A face built mostly from helices poses a double chemical problem: its hydrocarbon side chains must be covered, while the charged and amide groups among them need either a partner or continued access to water. Our example is a toxin from Nostocales cyanobacteria, and the binder is a nanobody. Every structure and every change in binding here comes from computation rather than measurement.

Target: MSRRCELTELADQDIFEVSVYVAQNLGVAAAQRFIDTINEKFQLLANSPGLGRSRLDLAPELRSFPVGKYIIFYRPISEGILVVRVLHGARDITSIFEAEQDS

Starting nanobody: QVQLVETGGGLVQAGGSLRLSCATSGFISRLAILGWYRQAPGKERELVASIFSGGITDYADSVKGRFTISRDNAKNTISLEMNSLKPDDTAVYYCNIRQYTLGQTDNWGQGTQVTVSS

Modelled complex:
């Protein structure tokens, strides 16, 4: 019985941009390892959505889970998780989520 | 389900050229890594070339400068242009797609024989 892991358009774009950066700078094999690792963590979180830390400071129902230099931001859903963003930990996370709240 | 069908293998003399083609069908994520692998008798399957989105490529040292991988999204094909072939290039060549979805693993074609005579 598989739990669901859904990605927002922004999360999909985040993963793609990181993967391209890694491939360009470290090679295709390194990008493959990053993508494998991120998907492994998505499966973990889909099976146990409460593992990440609550991030109500950023958005309702938001949780975060670190993977190396990156942070998975997700919300639990009835049968798994919705991945909202995947961001480098050195970025200004608060400003990114504030900008997403503005029209 | 992704399906992969290789064509273009055959017998060629050393120094010659071949173009392998892999027809793909089914959904392919932009995060997929596509590649060509080969396996000679008694040896492990080895990566020959891989391609990622934006045309970012990687090659085994043994084929660098002689082989070119390319992808045509409009035709749903991946190609391997093989030039300056050597007897050591003799192997079964496999097209591969590695997709990153829950529960998905590598997808492999059935392989095509390339034989390089001296």
């Amino acid at each position: 019985m598989s739990r669901r892991c859904e990605l927002t358009e922004l999360a999909d774009q985040d993963i793609f941009e990181v993967s391209v950066y890694v491939a360009q700078n470290l090679g295709v094999a390194a990008a493959q390892r990053f993508i494998d690792t991120i998907n492994e963590k998505f499966q973990l979180l889909a099976n146990s959505p409460g593992l990440g830390r609550s991030r109500l400071d950023l958005a309702p129902e938001l949780r975060s889970f670190p993977v190396g230099k990156y942070i998975i931001f997700y919300r639990p859903i009835s049968e798994g998780i919705l991945v909202v963003r995947v961001l480098h930990g050195a970025r200004d996370i608060t400003s990114i989520f504030e900008a997403e709240q503005d029209s | 389900q992704v399906q992969l069908v290789e064509t273009g293998g055959g017998l060629v003399q050393a120094g010659g050229s071949l173009r392998l083609s892999c027809a793909t069908s089914g959904f392919i994520s932009r995060l997929a890594i596509l590649g060509w692998y080969r396996q000679a008798p008694g040896k492990e399957r080895e990566l020959v070339a891989s391609i990622f989105s934006g045309g970012i490529t990687d090659y085994a040292d043994s084929v660098k400068g002689r082989f070119t991988i390319s992808r045509d999204n409009a035709k749903n094909t991946i190609s391997l242009e093989m030039n300056s072939l050597k007897p050591d290039d003799t192997a079964v060549y496999y097209c591969n797609i590695r997709q990153y979805t829950l529960g998905q693993t590598d997808n492999w074609g059935q392989g095509t024989q390339v034989t390089v005579s001296s």

Residues are numbered sequentially along each chain, not by an antibody scheme. Each step modifies the reference, the best design so far, which is initially the starting nanobody.

We first evaluate p.Arg30Lys, p.Ser50Gly and p.Arg98Asn. This binder is predicted to bind far more weakly than the reference, and no reliable pose emerges. In the reference, Arg30 in CDR1 forms a salt bridge with target Asp12, Arg98 in CDR3 forms another with target Asp36, and Ser50 in CDR2 grazes target Val28. Disturbing both ion pairs may be the cost.

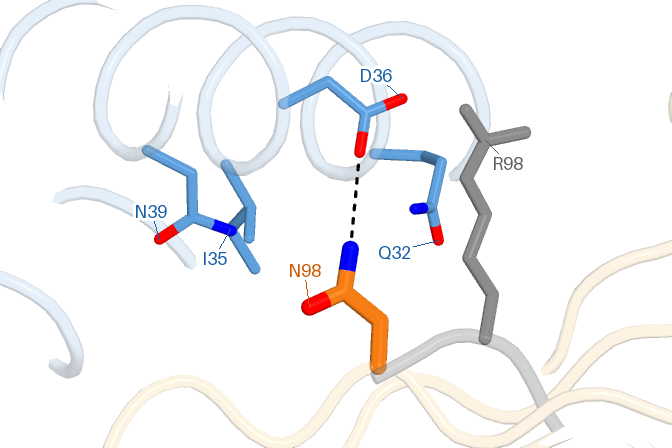
Replacement p.Arg98Asn near target Gln32 and Asp36, with the old side chain gray, the new one orange and target residues blue. Dashes in these pictures mark polar contacts in a single prediction; the discussion ignores those that don't recur across predictions.

The combination p.Arg30Met, p.Ser53Phe and p.Arg98Asn sharply decreases predicted affinity, again without a dependable pose. Neither arginine's charge survives, and a large ring replaces the CDR2 serine lying against target Phe16. We cannot apportion the blame.

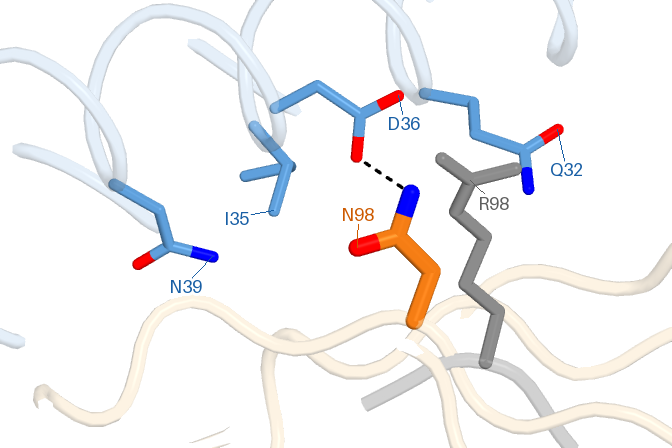
Replacement p.Arg98Asn beside target Gln32, Ile35, Asp36 and Asn39.

In CDR3, p.Tyr100Leu likely makes a tighter binder. Tyrosine rests on target Ile35, Asp36 and Asn39; leucine gives up Asp36 and reaches Phe42. A compact hydrocarbon plausibly suits this largely nonpolar patch better. This design becomes the reference.

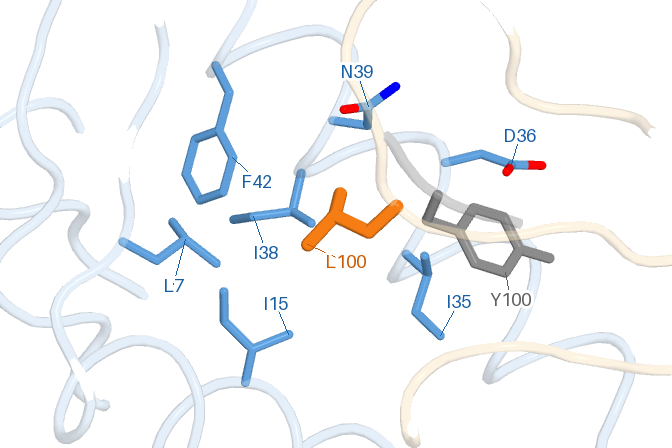
Replacement p.Tyr100Leu among target Ile35, Asp36, Asn39 and Phe42.

Modelling places p.Arg98Tyr below the reference. Tyrosine keeps contact with target Gln32 and adds Ile35, but offers Asp36 a hydrogen bond instead of a salt bridge. In this background, the added packing apparently does not repay the lost charge.

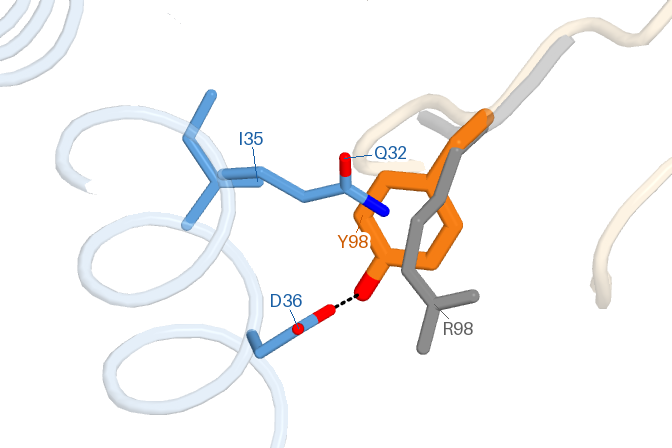
Replacement p.Arg98Tyr beside target Gln32, Ile35 and Asp36.

For p.Phe52Met, p.Leu100Phe and p.Leu102Phe, the computed effect is unfavorable. In CDR2, Met52 loses target Val20 and Ile35 while gaining Ala31. In CDR3, Phe100 adds target Ile15 and Ile38, and Phe102 stays by target Cys5. Touching more residues need not mean fitting better, and we keep the reference.

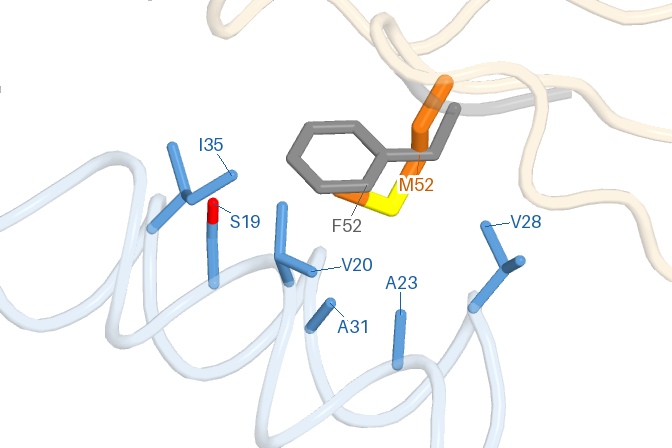
Replacement p.Phe52Met near target Ser19, Val20, Ala23 and Val28.

Together, p.Leu31Ile, p.Leu102Arg and p.Gln104Ile are predicted to stabilize the complex greatly. In CDR1, Ile31 retains target Ile15 and Phe16 and adds Ile35. Arg102 trades contacts with target Arg4, Cys5 and Gln43 for a salt bridge to Glu6, on a strand. Ile104 meets target Asn39, where glutamine had no steady partner. Any of these could contribute, and all three pass into the new reference.

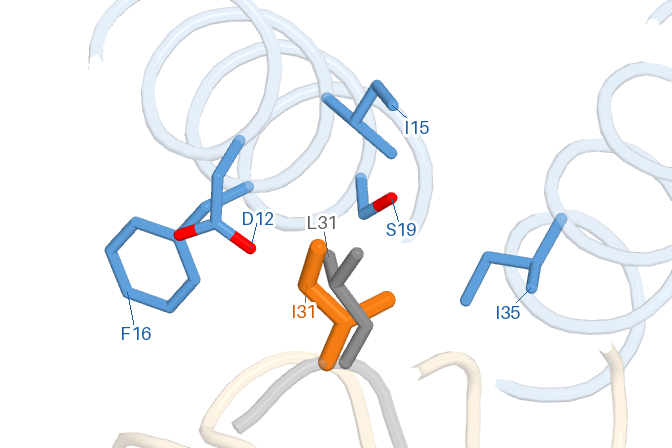
Replacement p.Leu31Ile among target Ile15, Phe16 and Ile35.

Next we evaluate p.Ser50Asn, p.Phe52Tyr and p.Thr57Val, all in CDR2. Predicted binding is much weaker, and the binder cannot be placed with confidence. The reference's Phe52 covers target Ser19, Val20, Ala23 and Val28, whereas the other two residues only brush Val28. A hydroxyl may be unwelcome on that mostly nonpolar surface.

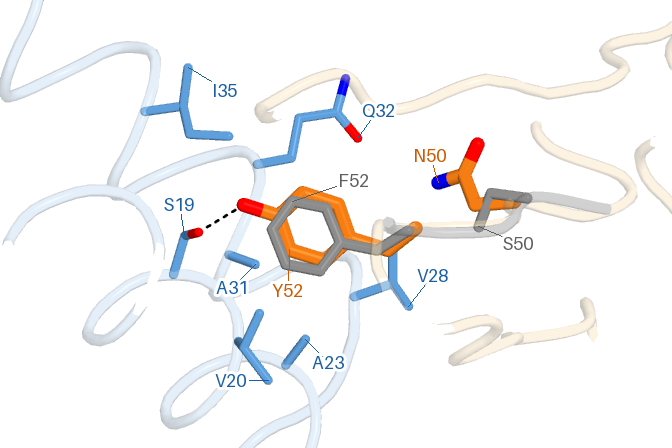
Replacements p.Phe52Tyr and p.Ser50Asn near target Val20, Ala23 and Val28.

The set p.Ile31Val, p.Leu100Val and p.Ile104Gln greatly decreases modelled affinity. Val31 loses target Ile35, Val100 exchanges target Ile15, Ile35 and Asn39 for Phe42, and Gln104 lets go of target Asn39. Hydrogen bonds appear elsewhere, but seemingly cannot compensate for the thinner packing.

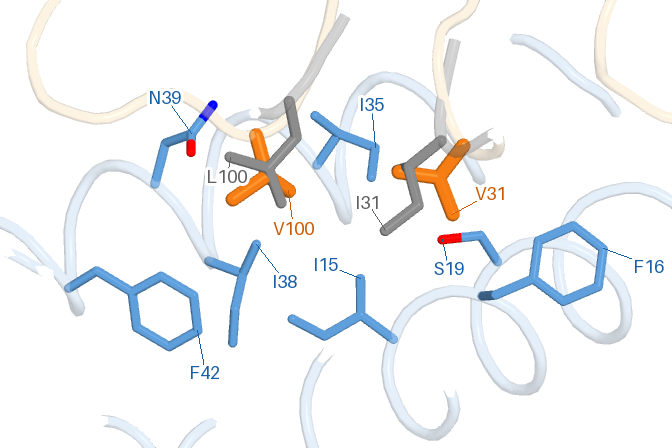
Replacements p.Ile31Val and p.Leu100Val near target Ile15, Ile35 and Phe42.

Combining p.Ile31Val, p.Leu100Asn and p.Thr101Ala likely gives a much looser binder. Both Val31 and Asn100 lose target Ile15, and Ala101 loses threonine's faint contact with target Leu7. Asparagine resembles leucine in shape, but its amide is probably a poor cover for target Ile35.

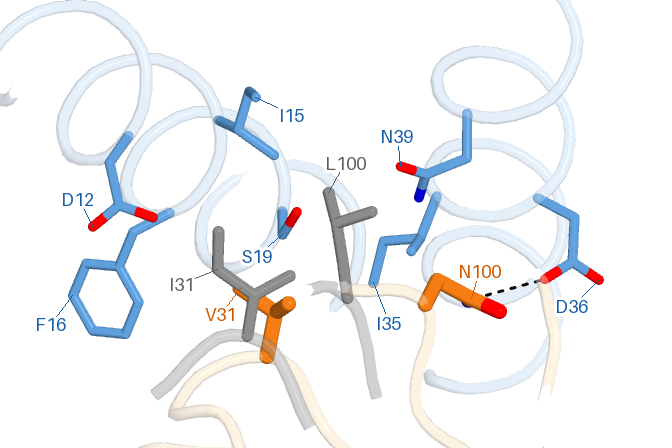
Replacements p.Ile31Val and p.Leu100Asn around target Ile15, Phe16 and Ile35.

On its own, p.Ile31Tyr falls far below the reference in predicted binding. Tyrosine gains a hydrogen bond to target Asp12 but abandons Ile35, and the binder's Arg30 stops packing against target Gln13. The ring may be too large to settle where isoleucine does.

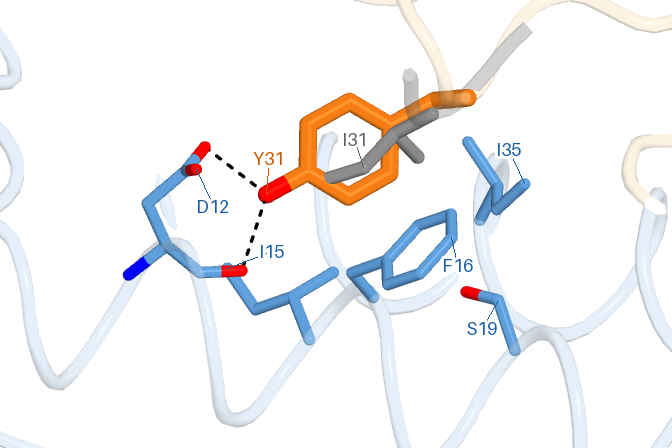
Replacement p.Ile31Tyr beside target Asp12, Ile15, Phe16 and Ile35.

For p.Leu34Tyr, p.Ser53Gly and p.Arg98Tyr, the computed effect is favorable, and all three enter the reference. Position 34 in CDR1 has no steady target contact before or after, and Gly53, like serine, only skims target Phe16, which the binder's Phe52 now reaches. Tyr98 again swaps the salt bridge with target Asp36 for a hydrogen bond. Since that replacement lost ground alone in an earlier background, context seems to matter, although the contacts do not settle how.

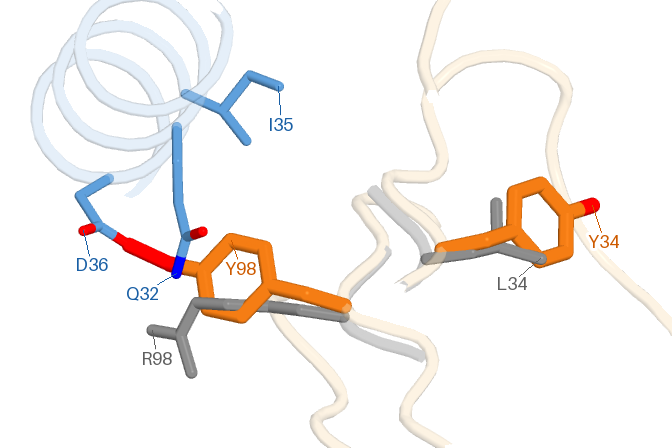
Replacements p.Arg98Tyr and p.Leu34Tyr, with target Gln32, Ile35 and Asp36.

In CDR3, p.Gly103Tyr leaves the complex's predicted stability about unchanged. Like glycine, tyrosine makes only glancing contact with target Asn39, so the ring seems to add little, though the binder's Ile104 gains target Ile35. The reference stands.

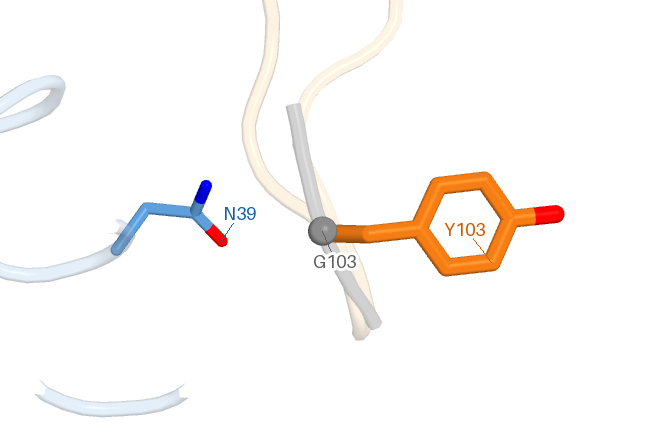
Replacement p.Gly103Tyr near target Asn39.

We then evaluate p.Ser50Tyr, p.Phe52Met and p.Leu100Val. This binder is expected to bind far more weakly. Tyr50 gains packing and a hydrogen bond at target Gln32, but Met52 loses target Phe16 and Val100 trades target Asn39 for Phe42. The binder's Arg30 and Ile31 also shed contacts, suggesting that the disturbance spreads to CDR1.

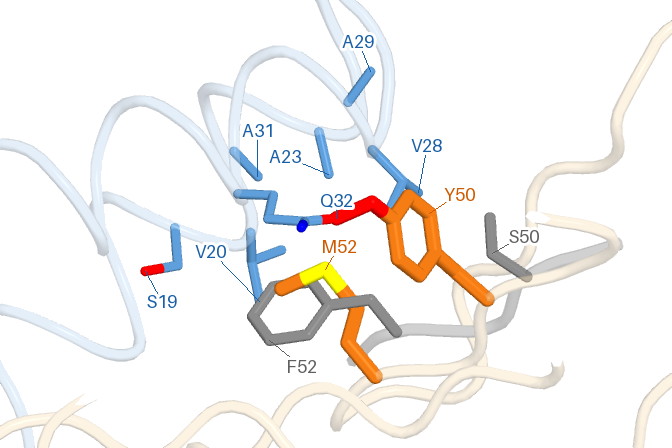
Replacements p.Phe52Met and p.Ser50Tyr near target Val20, Val28 and Gln32.

The replacement p.Tyr98Asn decreases predicted affinity. Asparagine still hydrogen-bonds to target Asp36 but no longer lies against Gln32. Both arginine and tyrosine cover that glutamine, so reach probably matters alongside the polar bond.

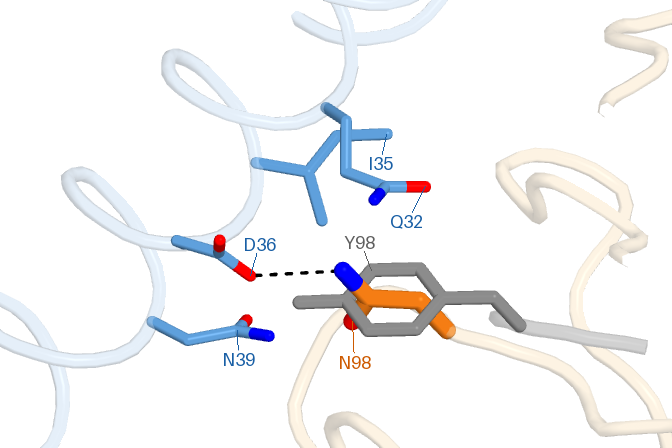
Replacement p.Tyr98Asn beside target Gln32 and Asp36.

Introducing p.Ile31Glu likely makes the binder much looser. Of isoleucine's target partners, Asp12, Ile15, Phe16 and Ile35, glutamate keeps only Phe16, and the binder's Arg30 loses its salt bridge. A carboxylate here plausibly suffers twice, being stripped of water and repelled by target Asp12.

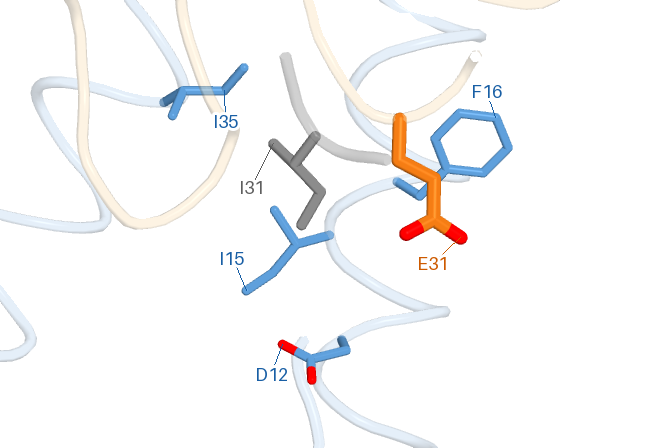
Replacement p.Ile31Glu among target Asp12, Ile15, Phe16 and Ile35.

Modelling puts p.Ile33Trp, in CDR1, below the reference. Isoleucine rests on target Val28 and Gln32; tryptophan hydrogen-bonds to the Val28 backbone and spreads over Ala31, Gln32 and Ile35. The binder's Ile56 shifts from target Val20 to Val28, but the contacts do not clearly explain the decline.

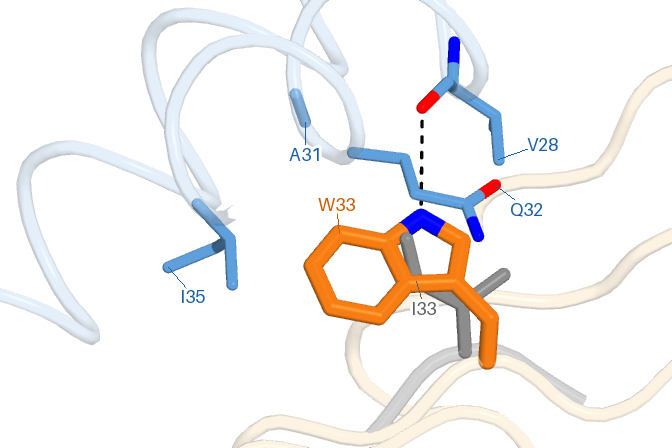
Replacement p.Ile33Trp near target Val28, Ala31, Gln32 and Ile35.

The best design overall therefore carries p.Leu31Ile, p.Leu34Tyr, p.Ser53Gly, p.Arg98Tyr, p.Tyr100Leu, p.Leu102Arg and p.Gln104Ile. It is predicted to bind far better than the starting nanobody, with a confidently modelled interface.

Final nanobody: QVQLVETGGGLVQAGGSLRLSCATSGFISRIAIYGWYRQAPGKERELVASIFGGGITDYADSVKGRFTISRDNAKNTISLEMNSLKPDDTAVYYCNIYQLTRGITDNWGQGTQVTVSS

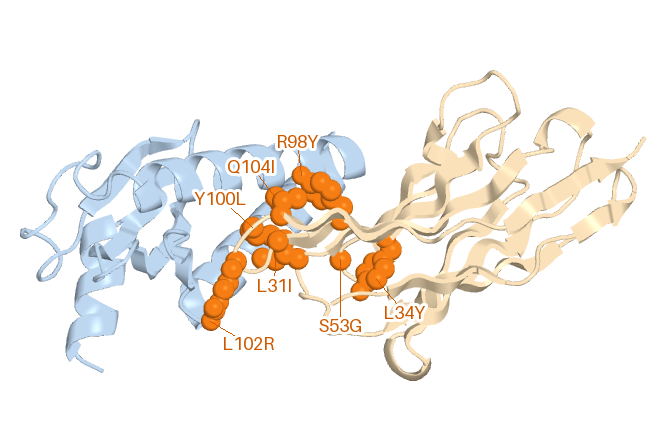
The final complex, with the target pale blue, the binder pale orange and side chains that differ from the start as orange spheres.

What does this target want? The predictions favor medium-sized aliphatic side chains over target Ile15 and Ile35, supplied by the binder's Ile31 and Leu100. Around them, the binder's Phe52 covers the surface from target Phe16 to Val28, assisted by Ile33 and Ile56, while Ile104 rests on target Asn39. The target's acids find polar partners in the binder: Arg30 for Asp12, Arg102 for Glu6, and Tyr98 for Asp36. Position 98 appears to need a side chain long enough to cover target Gln32 too, with the choice of arginine or tyrosine depending on background.

The predictions disfavor tyrosine or glutamate at binder position 31, tryptophan at 33, asparagine at 98 and tyrosine at 100. They also caution against valine at 31 or 100, asparagine or phenylalanine at 100, and replacing Arg30 or Phe52, although those replacements appear only in combinations. Above all, they favor keeping the nonpolar center well fitted over gaining an extra hydrogen bond.